Interviewer: The target is a GINS subunit domain-containing protein from Nitrososphaerota.

Target sequence: MADSPSEPTIENIQSVYRIGYLNEEVRISYKHDVKITVGNIEVDAKEGDMSSAPRWVAKILSDQGAIEIQPTDMASYVSRTLNRERIARPHDLSGIDPDFYIRVNDYLDTLKERERENLIVSLNIFVTSRIEKIVKLAAASQLSAELESKLAAEERQLYQLINNASSKFKRGVLKNG

Starting minibinder: MTVEEKIRAVLEKYKDDGAYREFYELAEIMLPEYEAAKEFFKNDPEEYELMERNMDKMVNGML

In silico complex, binder last:
Amino acid sequence: MADSPSEPTIENIQSVYRIGYLNEEVRISYKHDVKITVGNIEVDAKEGDMSSAPRWVAKILSDQGAIEIQPTDMASYVSRTLNRERIARPHDLSGIDPDFYIRVNDYLDTLKERERENLIVSLNIFVTSRIEKIVKLAAASQLSAELESKLAAEERQLYQLINNASSKFKRGVLKNG
Amino acid sequence: MTVEEKIRAVLEKYKDDGAYREFYELAEIMLPEYEAAKEFFKNDPEEYELMERNMDKMVNGML
């Protein structure tokens, strides 16, 4: 049993950034007439109406069968992100959005089984490549503002964990130096 | 009202409301994560402010 963690977990960081993701407005279309209040948000719409709503509201309405969330071009977004990393130099990280992993995991849930399996294979290659680069960079230096802007939120935490461990190890074996 | 007070207000408002169970469940997650987030961002005022604003926006929609 962990007594007193001094570092936030990846799950903690994901929860924080997920709240911001859930506040993002998404386009929706109504599947039937709806007149309800969700919290303090009044919904008075007719079948076929198009509007915008925060993702958390849209999720609730979608689960009730009241709306469809309009698709975005997530396939293109993910493809470009993965490709930029694939062609990046071996010691250089491509920039990705702080909430990239949150977005792509949500996207995976929308895919049919075969498509999801194929994307997971590509994502594992992507994550492995970035982990290798992060380990090397984090062992060598503190996280700069420039590098931080290229990392997903989860990767920033990974970077700091590795840097802290590496620094502690070096101090331990090189006490005077 | 502070963000923490608003989160607790959502918990109280919806604790026995089956129709809006999702609000209660979200607030249950937000409360411990708000405390962890304050500690996580204490030395990063820009991210701290963004975190506060995002949480405030969500709970205001529920209240």

All structures and binding outcomes here are computed, and none is measured.

What does the binder substitution E22Y do to affinity?

Designer: It lowers predicted affinity. Binder E22, in helix 2, only grazes target I60. With tyrosine there is no reliably placed complex, so I can only suggest that a large ring fits this edge poorly.

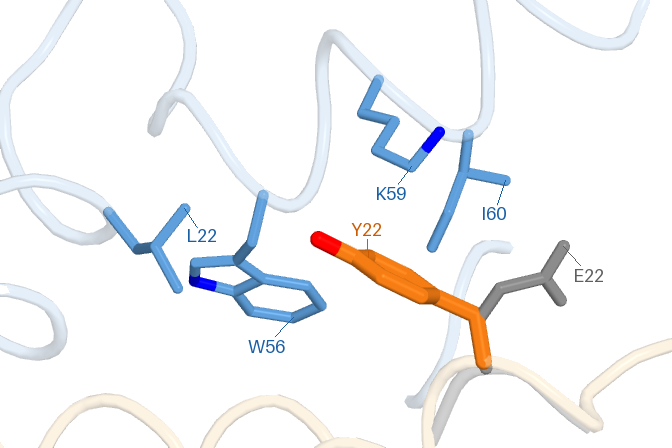
E22Y near target L22, W56, K59 and I60, with the old side chain gray, the new one orange and target residues blue. These views use one predicted model apiece and draw its polar contacts as dashes; a bond that most other predictions lack is treated as absent in the text.

Interviewer: Is E22W tolerated without loss of affinity?

Designer: No, predicted affinity falls. Tryptophan puts an even larger ring in the position beside target I60, and the binder's placement is again uncertain.

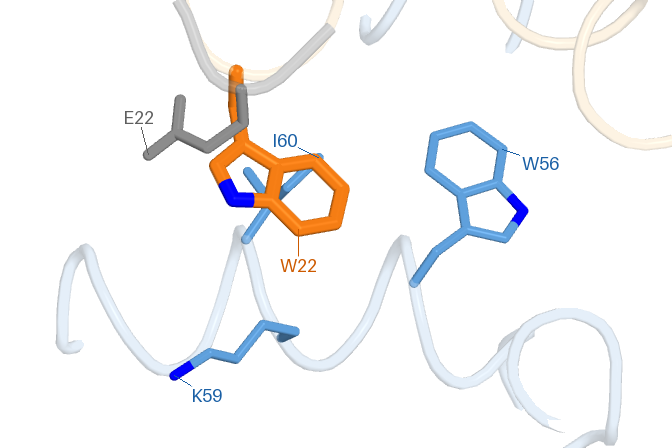
E22W with target W56, K59 and I60.

Interviewer: Does the E22V mutant lose affinity?

Designer: No, computed affinity is about the same. Valine rests against target I60, and binder E39 gains contact with target P8. A compact hydrophobic group apparently fits but adds little. The starting design remains the parent, the best so far and the basis for the next mutant.

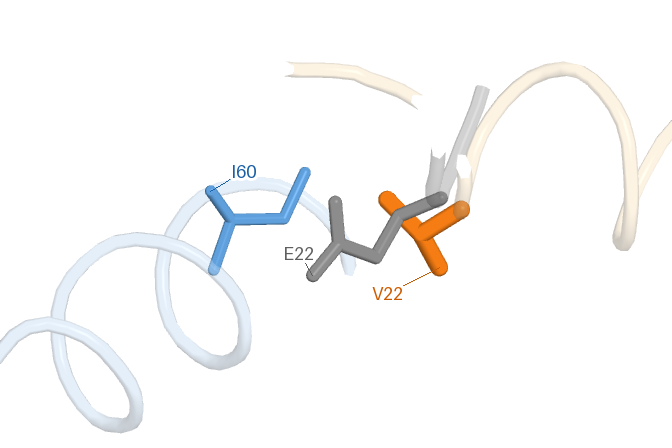
E22V beside target I60.

Interviewer: Does M62L reduce the binder's hold on the target?

Designer: Yes, the modelled hold weakens. Binder M62, in helix 3, lies against target W56, while the leucine mutant has no dependable pose. Flexible methionine may follow the ring's surface better than branched leucine.

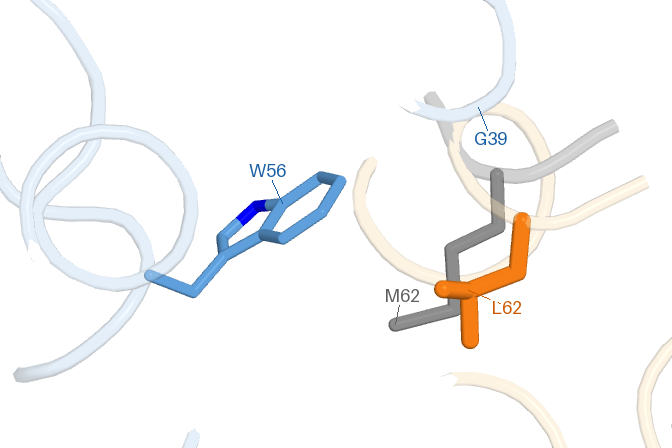
M62L with target G39 and W56.

Interviewer: What does E22N+N54S do to affinity?

Designer: It lowers predicted affinity. In the parent, binder E22 skims target I60, while binder N54 touches target G20 and makes a backbone hydrogen bond with target N23. The mutant's contacts are uncertain, and neither substitution can be blamed alone.

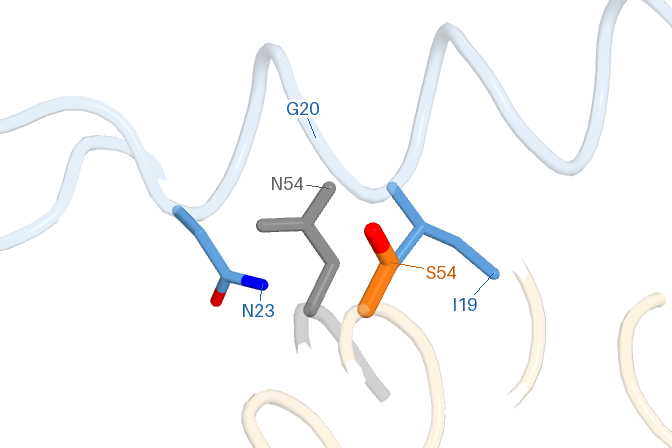
N54S with target I19, G20 and N23.

Interviewer: Is Y20Q+M55F tolerated?

Designer: Yes, and predicted affinity even improves. Binder loop residue Y20 touches target V38 and hydrogen-bonds to the target backbone at T37; glutamine bonds at G39 instead. Binder F55 keeps methionine's hydrophobic contact with target I19. Binder E33 also trades its hydrogen bond to target N12 for one to S15 and a salt bridge with R18. The credit can't be divided, and both substitutions enter the new parent.

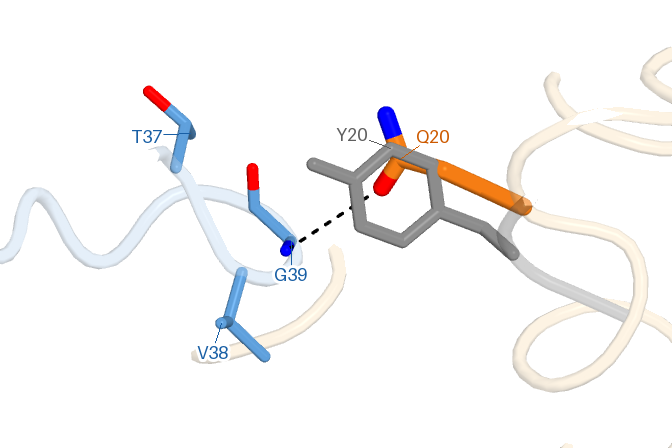
Y20Q with target T37, V38 and G39.

Interviewer: Does the E33L+M58A mutant lose affinity?

Designer: Yes, the predicted loss is large, with no trustworthy pose. Leucine cannot reproduce binder E33's polar links to target S15 and R18, and alanine lacks binder M58's reach toward target I19 and W56. Either loss could matter.

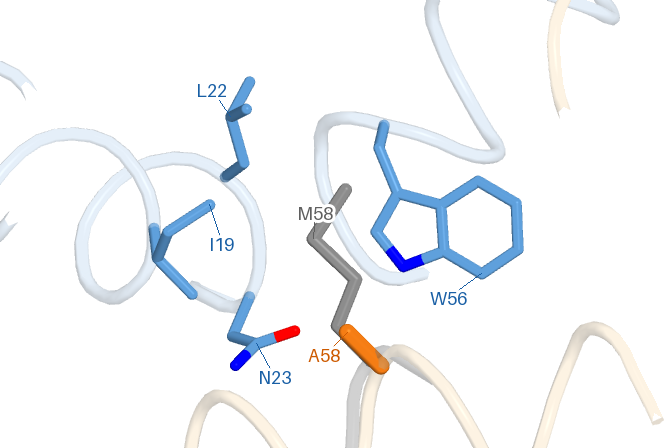
M58A laid onto the parent's pose, with target I19, L22, N23 and W56.

Interviewer: Does F23Q+M58S loosen the hold?

Designer: Yes, the expected hold is far weaker, and the binding arrangement is unclear. Binder F23 covers target V38, G39, W56 and I60, and binder M58 also meets that tryptophan. Polar replacements probably suit this greasy surface badly.

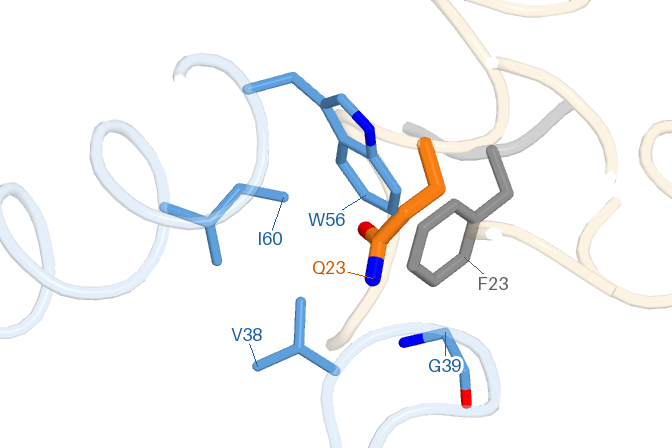
F23Q with target V38, G39, W56 and I60.

Interviewer: What does N54F+M58A do to affinity?

Designer: It sharply lowers computed affinity. Phenylalanine might crowd target G20, where binder N54 sits, while alanine removes the long side chain lying against target I19 and W56. Without a reliable pose, both explanations are tentative.

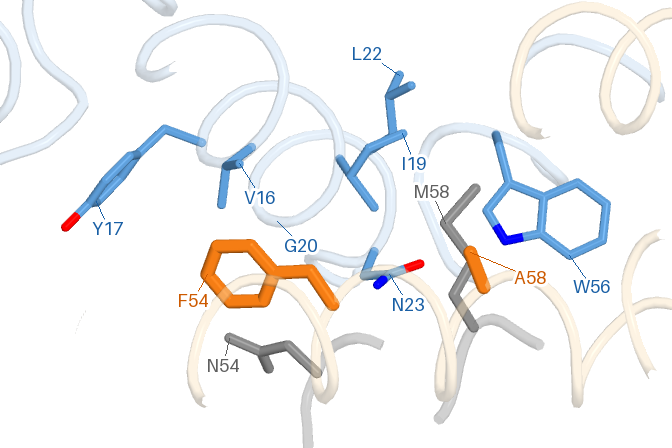
N54F+M58A with target residues including I19, G20, N23 and W56.

Interviewer: Is E22D+M58Q tolerated?

Designer: No, predicted affinity drops, and the binder cannot be placed with confidence. Aspartate shortens the side chain near target I60; glutamine roughly keeps methionine's length but is polar. Every mutant replacing binder M58 fares worse, which suggests its hydrophobic contact matters, though each carries another substitution.

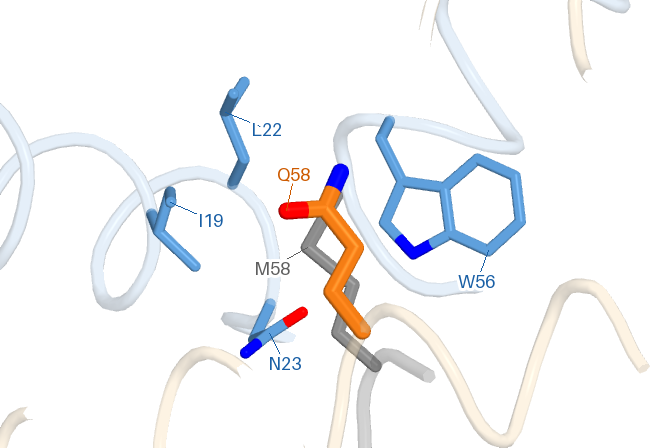
M58Q with target I19, L22, N23 and W56.

Interviewer: Does the F23V mutant lose affinity?

Designer: No, it makes a large predicted gain and becomes the parent. Valine keeps contact with target V38 and G39 but gives up W56 and I60. Binder L26 now meets target W56, and binder Y14 and Q20 gain hydrogen bonds to the target backbone at G39 and T37, respectively. The smaller side chain may let its neighbours settle against that strand and loop, outweighing binder E33's lost hydrogen bond to target S15.

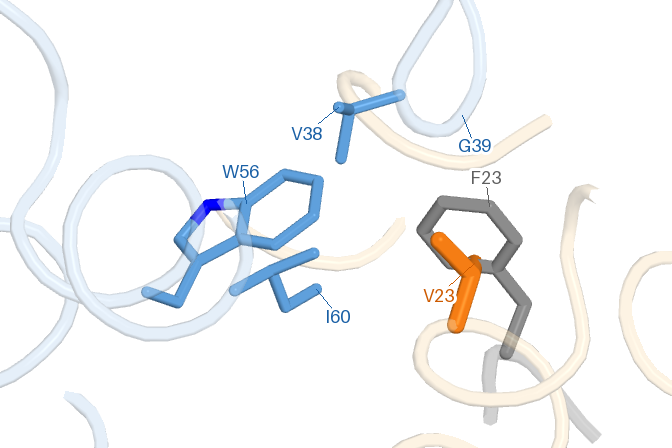
F23V with target V38, G39, W56 and I60.

Interviewer: Does Q20I+A36L reduce the hold?

Designer: Yes, the modelled hold is much weaker. Isoleucine's side chain cannot make binder Q20's hydrogen bonds to target T37 and G39, and binder V23 loses contact with target V38. Binder L36 meets target N12 more fully than alanine does, and nearby contacts shift. The missing hydrogen bonds are a plausible cause, though Q20I isn't isolated.

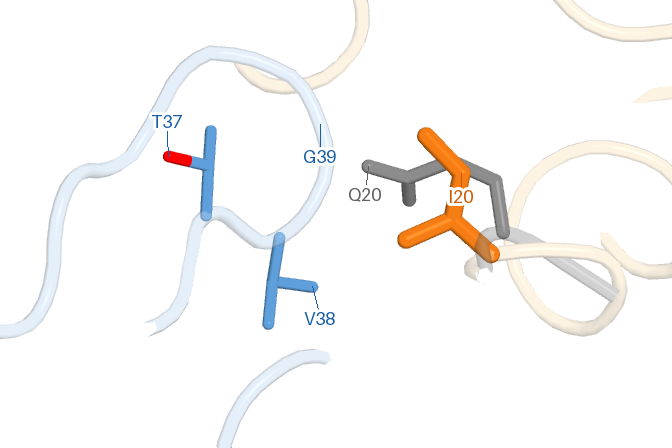
Q20I with target T37, V38 and G39.

Interviewer: What does E33V+F55W do to affinity?

Designer: It lowers predicted affinity. Valine loses binder E33's salt bridge to target R18 and scarcely reaches S15. Binder W55 touches target V16 and I19 just as F55 does, so I suspect the lost charge pairing, although the larger ring could contribute.

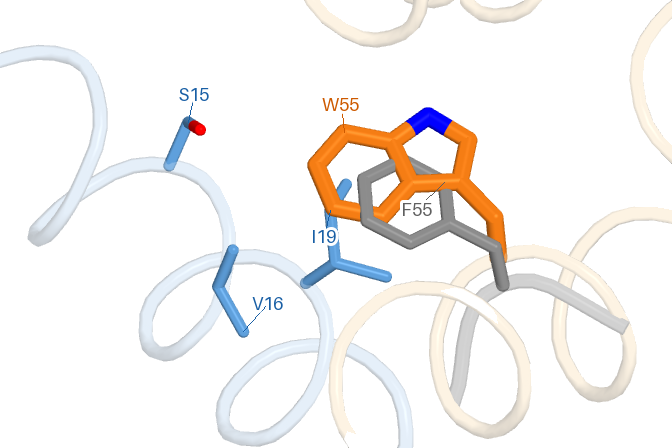
F55W with target S15, V16 and I19.

Interviewer: Is E33D tolerated without loss of affinity?

Designer: No, computed affinity falls. Aspartate keeps the charge and the contact with target S15, but the salt bridge to target R18 disappears. Binder F40, F41 and E47 also lose their respective links to target N12, I13 and Y17. Being one carbon shorter seems to matter.

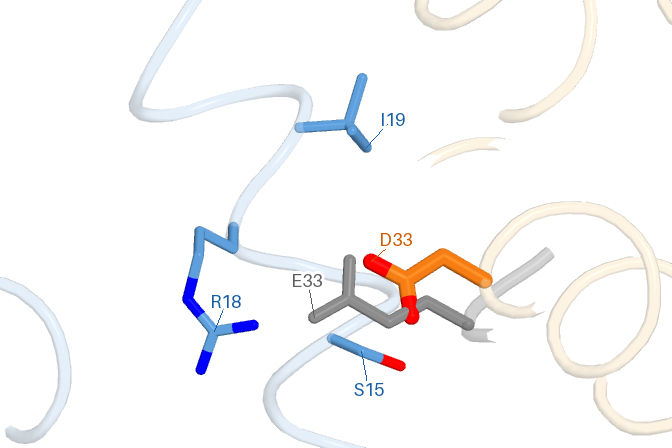
E33D with target S15, R18 and I19.

Interviewer: Does the V23Y+K57E mutant lose affinity?

Designer: Yes, predicted affinity falls steeply. Tyrosine reaches target W56 and I60, which valine doesn't, and hydrogen-bonds to target G39, but binder Y14 and Q20 lose their bonds to the target backbone. A large ring may gain contacts at its neighbours' expense. Binder E57 touches target N23 as lysine does, though its reversed charge could also count.

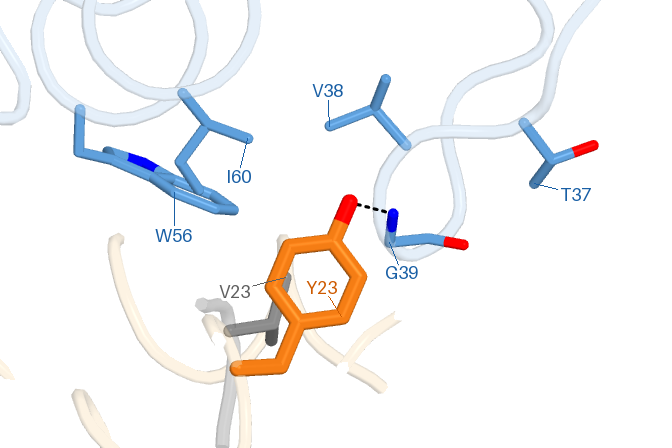
V23Y with target T37, V38, G39, W56 and I60.

Interviewer: Does F40A+F41L reduce the hold?

Designer: No, the predicted hold becomes firmer, and both substitutions are kept. Binder F40 touches target T9, N12 and Q157, whereas alanine touches P8 and N12. Binder position 41 moves from target I13 and V16 to P8, and binder F55 loses target V16. These contacts don't readily explain the gain.

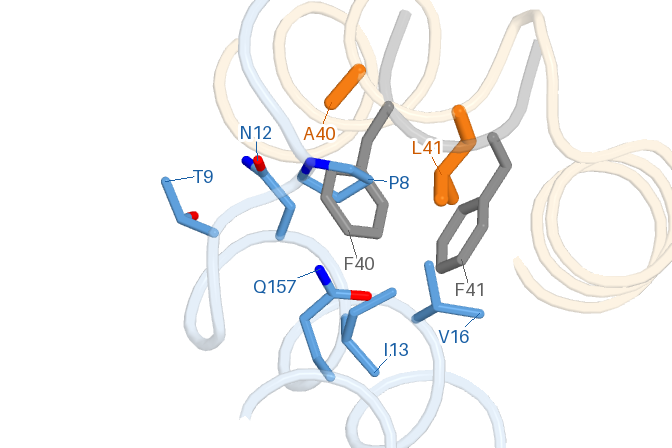
F40A+F41L with target P8, T9, N12, I13, V16 and Q157.

Interviewer: Which design ranks best overall?

Designer: The one carrying Y20Q+F23V+F40A+F41L+M55F. It is predicted to bind far better than the start, with a confidently modelled interface.

Its sequence: MTVEEKIRAVLEKYKDDGAQREVYELAEIMLPEYEAAKEALKNDPEEYELMERNFDKMVNGML

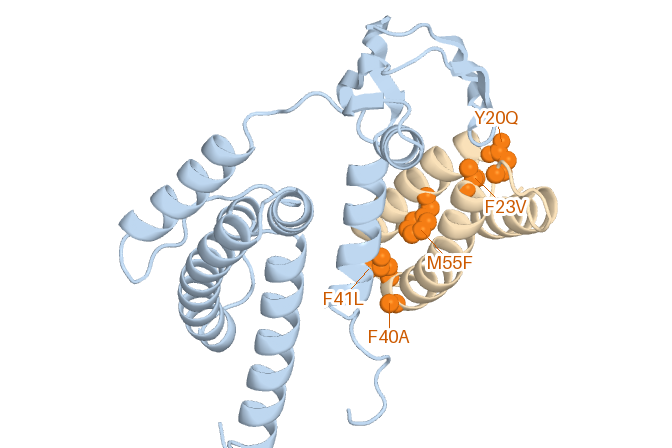
The whole final complex, with the target pale blue, the binder pale orange and side chains that differ from the start as orange spheres.

Interviewer: What does this target want from a binder?

Designer: The predictions favor hydrogen bonds to the target backbone at T37 and G39, supplied by binder Y14 and Q20, with a compact valine at binder position 23. They favor hydrophobic cover for target I19 and W56, from binder L26, F55, M58 and M62, and a glutamate at binder position 33, long enough to pair with target R18. Alanine and leucine at binder positions 40 and 41 are favored as a pair over phenylalanines. The end of the binder also uses its backbone to hydrogen-bond with target N40.

On the binder, the predictions argue against large rings at 22 and 23, aspartate at 33 and leucine at 62. Less certainly, because the evidence comes from paired substitutions, they discourage isoleucine at 20 and small or polar side chains at 58.